The site on this target, a PPM-type phosphatase domain from Cuniculiplasma, poses a problem of mixed chemistry. It is built mostly from loops, where greasy side chains sit among exposed backbone groups, hydroxyls, an amide and a carboxylate. A binder has to cover the nonpolar parts without leaving the polar ones cut off from water and short of partners.

The target sequence is: MIFKNNFFTVQYSIDTDTGLIRNNNEDSARIESFTGHNKKEFLIAALADGVGGMSDGEIASRDSVNIFMETMLIEINSETFSSKSISSIEKCMLEANDYVLSRNKKKKSSEYMASTLSTFVLDEQNITFANSGDSELMLFDEKLRILSEVHREPFTGYLTSCIGVDNIPVIHAGSIKLHKNDILLLSSDGLTDMVSDELISNILSNRQKTTDQLISDLKEAAFNNGGRDNITIILCKIEDA

The starting design, a 68-residue minibinder, is: MSDAERAEALFDEEFRDDDGNLLPVTAEEIFRFFTDRGFKVLLILPRSDAIFVVAEKDGEPSLFRFER

Structure prediction before any mutation:
Amino acid sequence: MIFKNNFFTVQYSIDTDTGLIRNNNEDSARIESFTGHNKKEFLIAALADGVGGMSDGEIASRDSVNIFMETMLIEINSETFSSKSISSIEKCMLEANDYVLSRNKKKKSSEYMASTLSTFVLDEQNITFANSGDSELMLFDEKLRILSEVHREPFTGYLTSCIGVDNIPVIHAGSIKLHKNDILLLSSDGLTDMVSDELISNILSNRQKTTDQLISDLKEAAFNNGGRDNITIILCKIEDA
Amino acid sequence: MSDAERAEALFDEEFRDDDGNLLPVTAEEIFRFFTDRGFKVLLILPRSDAIFVVAEKDGEPSLFRFER
């Protein structure tokens, strides 16, 4: 897929896979381009990983992504979006949280659903991002670095924030400027739990490969290391307009 | 009683005083309490008004809310 604005041509791909062990895929993701205020082009991405491993996990992840995308579409039509992008993306994260939370108030504890949510919006040369949970947004230029906080206890692996449980989830949001040759990688923990940062960096350094080929290489690496969880990947290659 | 209902009652017995107030409890103590009883802990979220725990046992996840 190709996105263009006045500053960049962006090649992007998305893929999701149940993995080798799990029976169901409780991940959800979307990446789509929209025309907003003043005919500006925006690229919007969202990725969610369902918590709990139950049938309703895929409902929570899907609803988190869809409510975020719908709410963000309204926000990019505001002439003030660019000057308040961090507060706007936080608002959209909270709308998704409030939706899932309202669904849970009618459920028994055994029917509970929750999800992680990790998102970004490309506006001109900048991305604004937000995260609640253990999905990772990474930037590769000459080395790989994580842009968002990861809300997971490092030794036990339990989440320390997510969507749908509390009125005010922990959300980390920020904004950075992109440059030519940057690669954005947004993934569920099915990739990053299986594949080291060093191997991810080595794969992404193959600049001649397409976004689809890079995703295929990342998935293969995860499968070679066990493929224990659902794996969902959004990958963007930033090029000159 | 479900395993989740039984665990909730045992948590309240161990971590509440006679007046029903939640005693000081750490995330490590909560994690151990549930794992000792066969739960896999998926989320611990301590907040000012409550502690939220999501944990599963035998493929059955539950939300636990322990009000302060």
């Amino acid at each position: 897929m190709i996105f263009k604005n006045n500053f960049f041509t962006v090649q992007y791909s998305i893929d999701t896979d149940t993995g080798l062990i799990r029976n169901n895929n409780e991940d959800s993701a979307r990446i789509e381009s929209f025309t907003g205020h003043n005919k500006k082009e925006f690229l919007i991405a969202a990725l969610a990983d369902g918590v709990g491993g139950m049938s309703d996990g895929e409902i929570a992840s899907r609803d988190s992504v869809n409510i975020f995308m719908e709410t963000m579409l309204i926000e990019i039509n505001s002439e003030t979006f660019s000057s308040k992008s961090i507060s706007s993306i936080e608002k959209c994260m909270l709308e998704a949280n409030d939706y899932v939370l309202s669904r849970n108030k009618k459920k028994k504890s055994s029917e509970y659903m929750a999800s992680t949510l990790s998102t970004f919006v490309l506006d001109e040369q900048n991305i604004t991002f937000a995260n609640s949970g253990d999905s990772e947004l990474m930037l590769f230029d000459e080395k790989l670095r994580i842009l968002s906080e990861v809300h997971r206890e490092p030794f036990t692996g339990y989440l320390t924030s997510c969507i749908g449980v509390d009125n005010i989830p922990v959300i980390h949001a920020g904004s950075i400027k992109l440059h030519k040759n940057d690669i954005l990688l947004l993934s569920s923990d099915g990739l990053t739990d299986m594949v080291s940062d060093e191997l991810i960096s080595n794969i992404l350094s193959n600049r001649q490969k397409t976004t689809d080929q890079l995703i295929s290489d990342l998935k293969e690496a995860a499968f070679n290391n066990g493929g224990r969880d659902n794996i969902t990947i959004i990958l963007c290659k930033i090029e000159d307009a | 009683m479900s395993d989740a209902e039984r665990a909730e009652a045992l948590f309240d017995e161990e971590f509440r005083d006679d007046d029903g107030n939640l005693l000081p409890v750490t995330a490590e103590e909560i994690f151990r309490f549930f794992t000792d009883r066969g739960f896999k802990v998926l989320l611990i979220l301590p907040r000012s008004d409550a502690i939220f725990v999501v944990a599963e046992k035998d493929g059955e996840p539950s939300l636990f809310r322990f009000e302060r």

The binder's first strand runs along the target, with Leu42 and Ile44 hydrogen bonding backbone to backbone with the target's Leu159. A helix and the other strands add contacts on either side. Each variant makes one or two swaps in the incumbent, the best design so far, and is compared with it. All structures and binding effects here are computed predictions, not measurements.

## Tyrosine at 43

What is the verdict on L43Y: tighter, looser or the same? Much looser, the prediction says. The binder's Leu43, on the first strand, nestles against the target's Leu159, Thr160, Ser161, Cys162 and Val165. With tyrosine there, no reliable bound structure emerges. A rigid ring tipped with a hydroxyl is probably too much for a space that accommodates leucine.

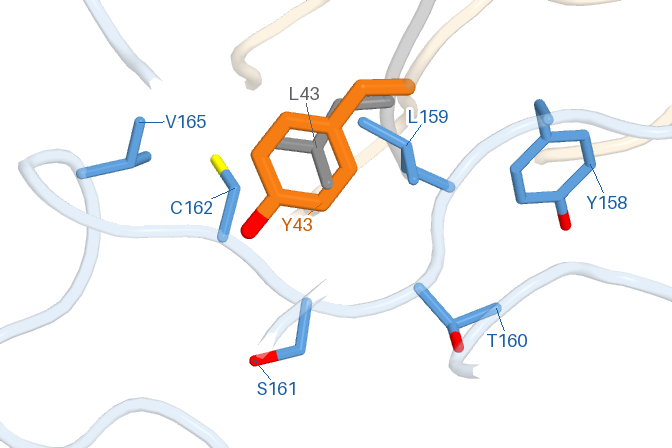
L43Y beside target residues Tyr158 to Cys162 and Val165, with the old side chain in gray, the new one in orange and the target's residues in blue. Only one of the repeated predictions is pictured each time, with dashes for its possible hydrogen bonds; the text follows the consensus of the predictions, so the two can differ.

## Phenylalanine at 41

Does the V41F variant retain less affinity than the incumbent? Yes, it is predicted to retain far less. Val41, also on the binder's first strand, rests against the target's Tyr158. Pairing one aromatic ring with another sounds attractive, but the variant cannot be placed on the target with confidence. The likely trouble is a lack of room for the ring.

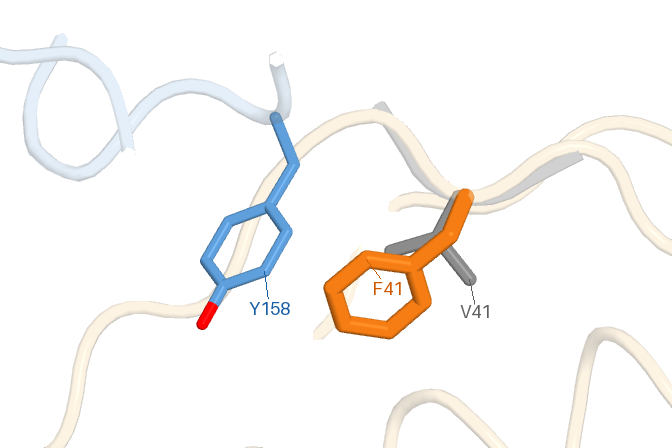
V41F near the target's Tyr158, with the variant laid onto the earlier design's pose.

## Alanine at 44, proline at 52

What is the expected effect of I44A+F52P? It should diminish binding. The binder's Ile44 leans on the target's Tyr158, while Phe52, on the second strand, covers the target's Val165 and Asp166. The variant's position is too uncertain to read new contacts from. Alanine gives up nonpolar surface, and proline removes a backbone NH that strands use for pairing, so either swap could be responsible.

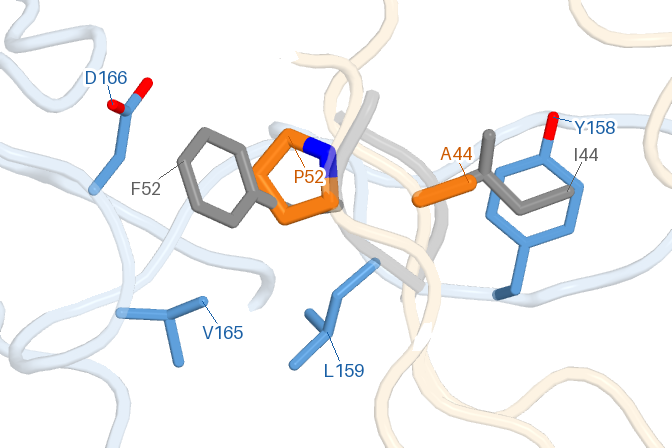
I44A+F52P with the target's Tyr158, Leu159, Val165 and Asp166.

## Serine at 45, arginine at 52

Is L45S+F52R tighter, looser or the same? Much tighter, by prediction, and it becomes the incumbent. Leu45, on the binder's first strand, only grazed the target's Thr160, Val165 and Asp166, whereas serine hydrogen bonds to Asp166. Arg52 still lies against Val165 and Asp166, as phenylalanine did, and adds a salt bridge to the latter.

Elsewhere, the binder's Asp49 no longer sits close to the like charge of Asp166, and the binder's Val54 gains contact with the target's Met54. Giving a carboxylate polar partners in place of greasy neighbours plausibly explains the gain, though the credit belongs to the pair of swaps together.

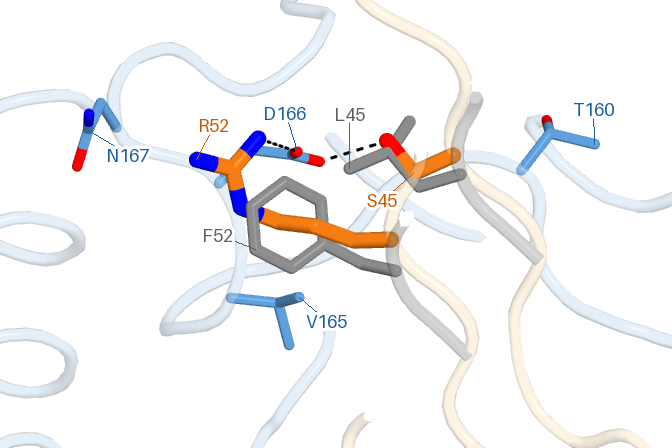
L45S+F52R with the target's Thr160, Val165, Asp166 and Asn167.

## Phenylalanine at 43

Does L43F hold less affinity than the new incumbent? Yes, the computed affinity falls. Phenylalanine touches the same target residues as leucine, from Leu159 to Cys162 plus Val165, but the binder's Arg52 loses its contact with Val165. This ring has no hydroxyl, which suggests that size or shape is itself a problem at position 43.

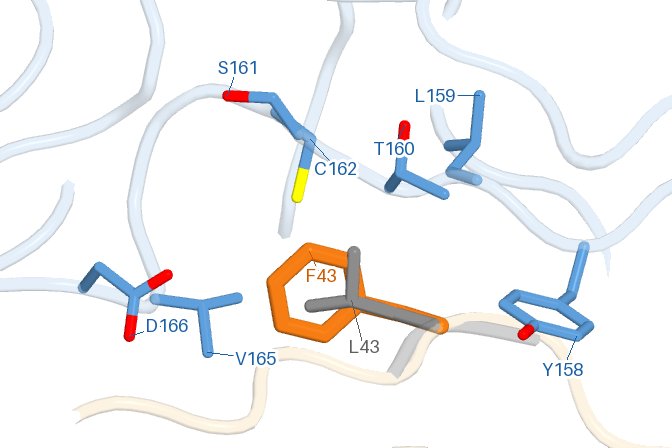
L43F against the target's Tyr158 to Cys162, Val165 and Asp166.

## Glutamate at 47

What should R47E do to binding? It is expected to diminish it sharply. Arg47, on the binder's first strand, forms a salt bridge with the target's Asp166 and a hydrogen bond to the backbone of Ile168. Glutamate keeps neither and puts a negative charge next to Asp166. Repulsion and the lost bonds probably both contribute.

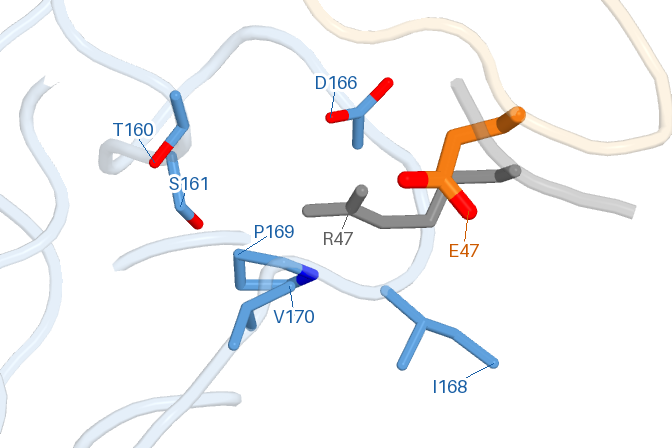
R47E near the target's Asp166, Ile168, Pro169 and Val170.

## Tyrosine at 52

How does R52Y come out: tighter, looser or unchanged? It is predicted to be tighter, and takes over as the incumbent. Tyrosine keeps the contacts with the target's Val165 and Asp166, and trades the salt bridge for a hydrogen bond to Asn167. The binder's Asp49, in a loop, also bonds to Asn167, while Arg47 loses its own salt bridge to Asp166.

Exposed salt bridges are often worth little, because water competes for both charges. A ring that covers the surface and ends in a hydrogen-bonding group seems to suit this spot better.

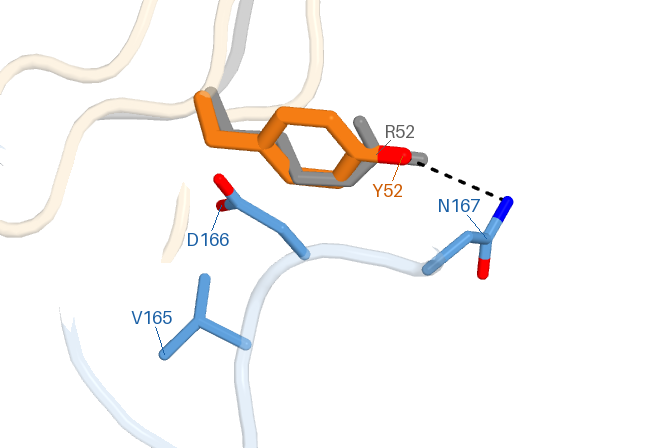
R52Y with the target's Val165, Asp166 and Asn167.

## Isoleucine at 45

Does S45I retain less affinity than the incumbent? Yes, far less in the prediction. By now the binder's Ser45 hydrogen bonds to both the target's Asp166 and the backbone of Thr160. Isoleucine can do neither and instead touches Ser161. The bonds from the binder's Asp49 and Tyr52 to Asn167 disappear too, suggesting that a bulky, nonpolar group here unsettles the whole polar cluster.

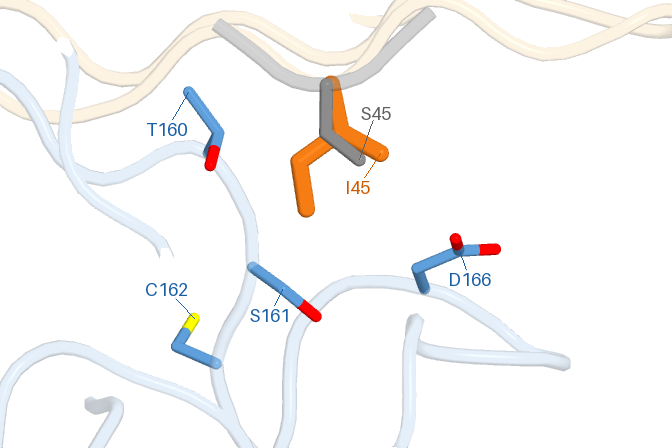
S45I among the target's Thr160, Ser161, Cys162 and Asp166.

## Proline at 45

And the expected effect of S45P? Binding should weaken, though less severely than with isoleucine. Proline only brushes the target's Thr160 and Asp166, and serine's hydrogen bonds are gone. The binder's Arg47 regains its salt bridge to Asp166 but lets go of the Ile168 backbone, and Asp49 loses Asn167. Being compact is apparently not enough at 45 without a hydrogen-bonding group.

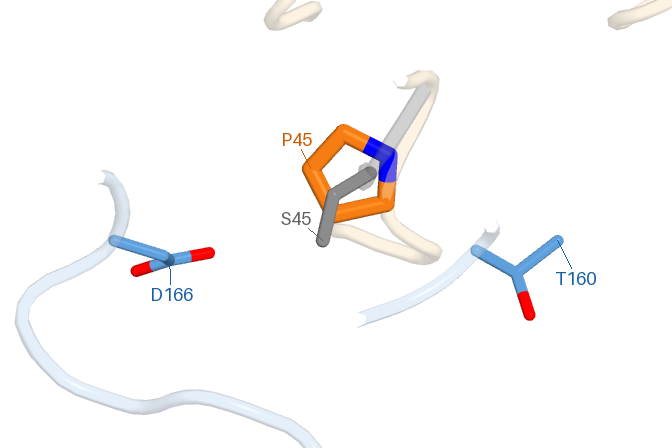
S45P beside the target's Thr160 and Asp166.

## Leucine at 31

Tighter, looser or the same for F31L? The prediction is looser. Phe31, on the binder's second helix, lies against the target's Thr156 and Tyr158, and leucine reaches both as well. The contacts alone therefore don't explain the drop, although a broad aromatic face may fit Tyr158 better.

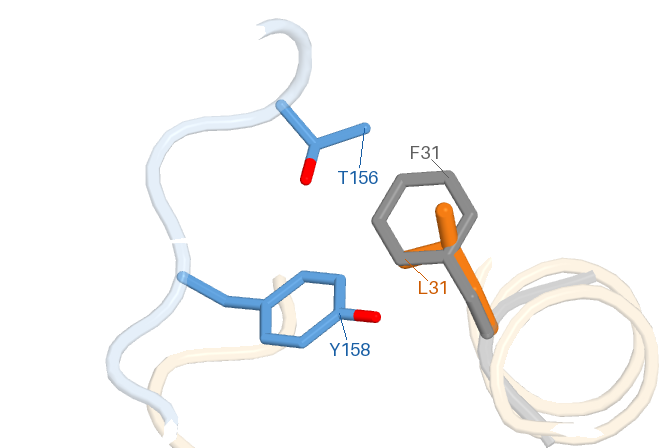
F31L with the target's Thr156 and Tyr158.

## Alanine at 63

Does L63A keep less affinity than the incumbent? No, it is predicted to hold far more, and becomes the new incumbent. On the binder's third strand, leucine and alanine alike touch the target's Tyr112 and hydrogen bond through their backbone to Ser109. The visible gain is elsewhere, in a hydrogen bond from the binder's Tyr52 to the backbone of the target's Asn167. That hardly accounts for so large a change, but perhaps the smaller side chain lets the sheet settle more comfortably.

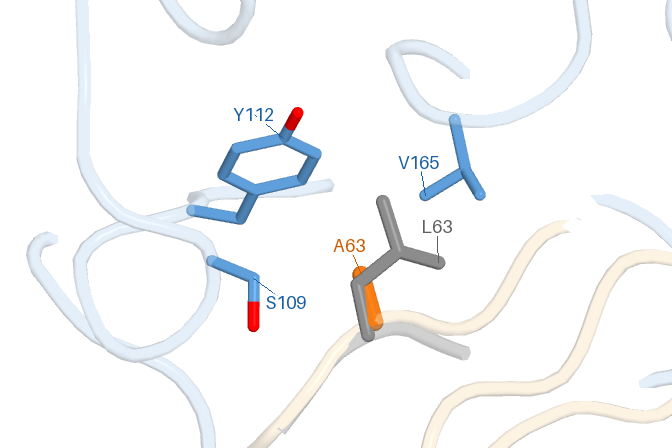
L63A near the target's Ser109, Tyr112 and Val165.

## Proline at 54

What is V54P expected to do? It should diminish binding greatly. The binder's Val54, on the second strand, contacts the target's Met54 and Val165, and the proline variant yields no trustworthy binding arrangement. Valine is well suited to a β-strand, whereas proline interrupts strand pairing, so the damage may begin in the binder's own fold.

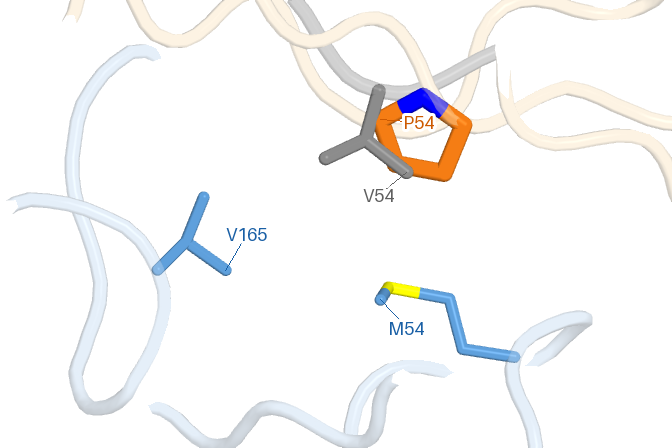
V54P in the binder, with the target's Met54 and Val165.

## Valine at 52

What is the verdict on Y52V? Much looser, as modelled. The binder's Tyr52 covers the target's Val165 and Asp166 and bonds to both the side chain and backbone of Asn167. Valine scarcely reaches Val165 and Asp166 and makes no such bonds, and the binder's Asp49 also loses Asn167. Arg47 recovers its salt bridge to Asp166, which apparently cannot compensate.

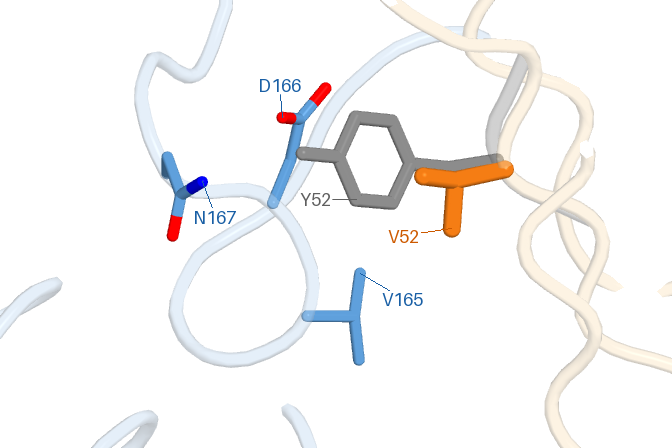
Y52V with the target's Val165, Asp166 and Asn167.

## Phenylalanine at 43, in a new setting

Does L43F retain less affinity than an incumbent that now carries Tyr52 and Ala63? Yes, and this time the predicted loss is large. The ring again touches the same target residues as leucine. Along the same binder strand, however, Leu42 loses contact with the target's Gly53, Ser45 loses its bond to the Thr160 backbone, and Arg47 trades its bond to Ile168 for the Asp166 salt bridge. The extra bulk seems to nudge the strand out of place.

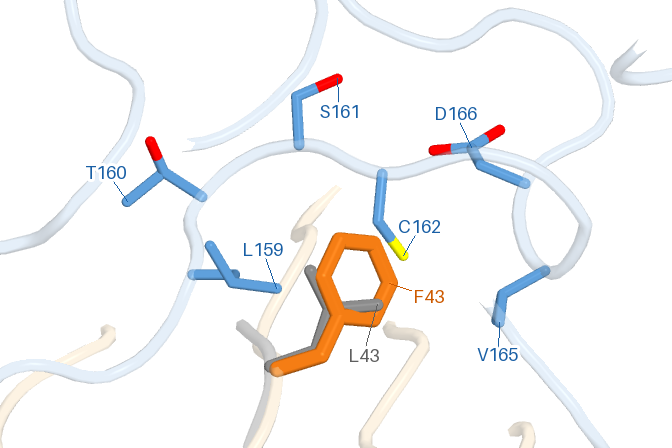
L43F with the target's Leu159 to Cys162, Val165 and Asp166.

## Tyrosine at 27

What effect is expected from A27Y? It should diminish binding. Ala27, on the binder's second helix, makes only glancing contact with the target's Tyr158, while tyrosine rests against both Tyr158 and Thr160. The contacts offer no explanation for the loss, and they show that touching more of the target need not help.

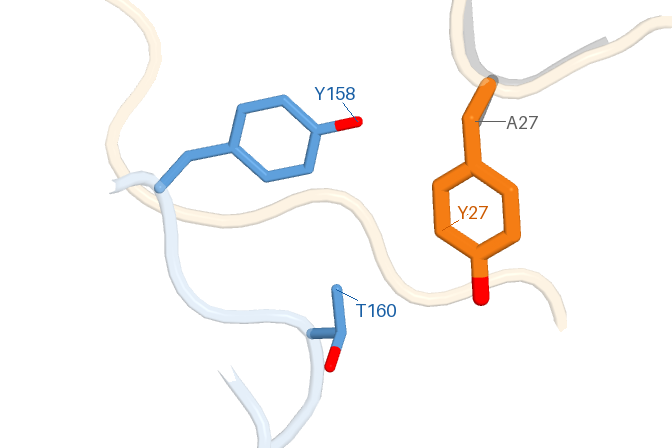
A27Y beside the target's Tyr158 and Thr160.

## Phenylalanine at 52

Is Y52F tighter, looser or the same? It is computed to be much looser. The ring still covers the target's Val165 and Asp166, but the hydrogen bonds to Asn167 vanish. The binder's Asp49 loses Asn167 as well, and Ser45 loses the Thr160 backbone, while Arg47's salt bridge returns. Since the swap removes only a hydroxyl, that group probably anchors the surrounding polar network.

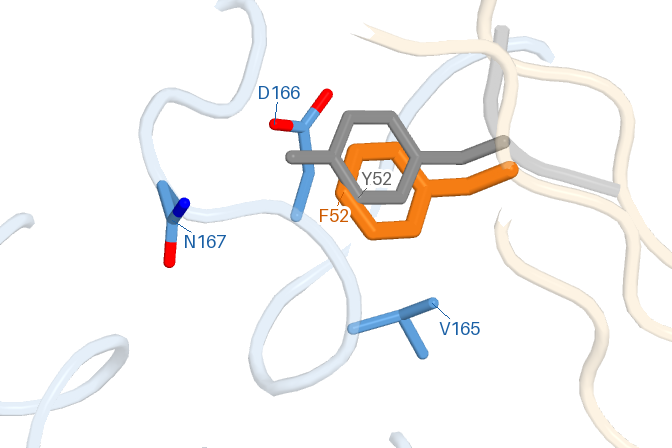
Y52F with the target's Val165, Asp166 and Asn167.

## What the target wants

The best design overall carries L45S+F52Y+L63A. It is predicted to bind far better than the start, with a confidently modelled interface.

Its sequence is: MSDAERAEALFDEEFRDDDGNLLPVTAEEIFRFFTDRGFKVLLISPRSDAIYVVAEKDGEPSAFRFER

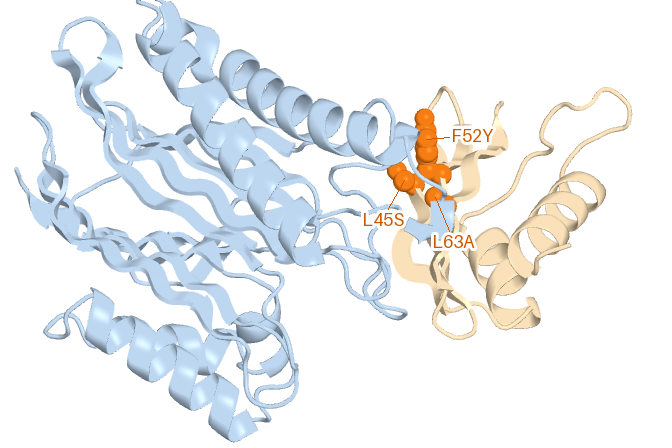
The whole final complex, with the target in pale blue, the binder in pale orange and the side chains that differ from the start as orange spheres.

The predictions favor a binder whose first strand pairs with the backbone of the target's Leu159 and carries moderately sized nonpolar side chains. That means leucine at 43, facing Leu159 to Cys162 and Val165, with Val41 and Ile44 against Tyr158. The binder's Phe31 completes the cover over Tyr158, and its Val54 meets the target's Met54 and Val165. At binder position 63, beside the target's Tyr112, small alanine is preferred to leucine.

Around the target's Asp166 and Asn167, the predictions favor well-placed hydrogen bonds over salt bridges. The binder needs a small hydroxyl at 45 for Asp166 and the Thr160 backbone, and tyrosine at 52 to cover Val165 while reaching Asn167. Its Asp49 also bonds to Asn167, and Arg47 holds the Ile168 backbone. The things to avoid are aromatic rings at binder positions 27, 41 and 43, proline in the contacting strands, a negative charge at 47, and purely nonpolar side chains at 45 or 52.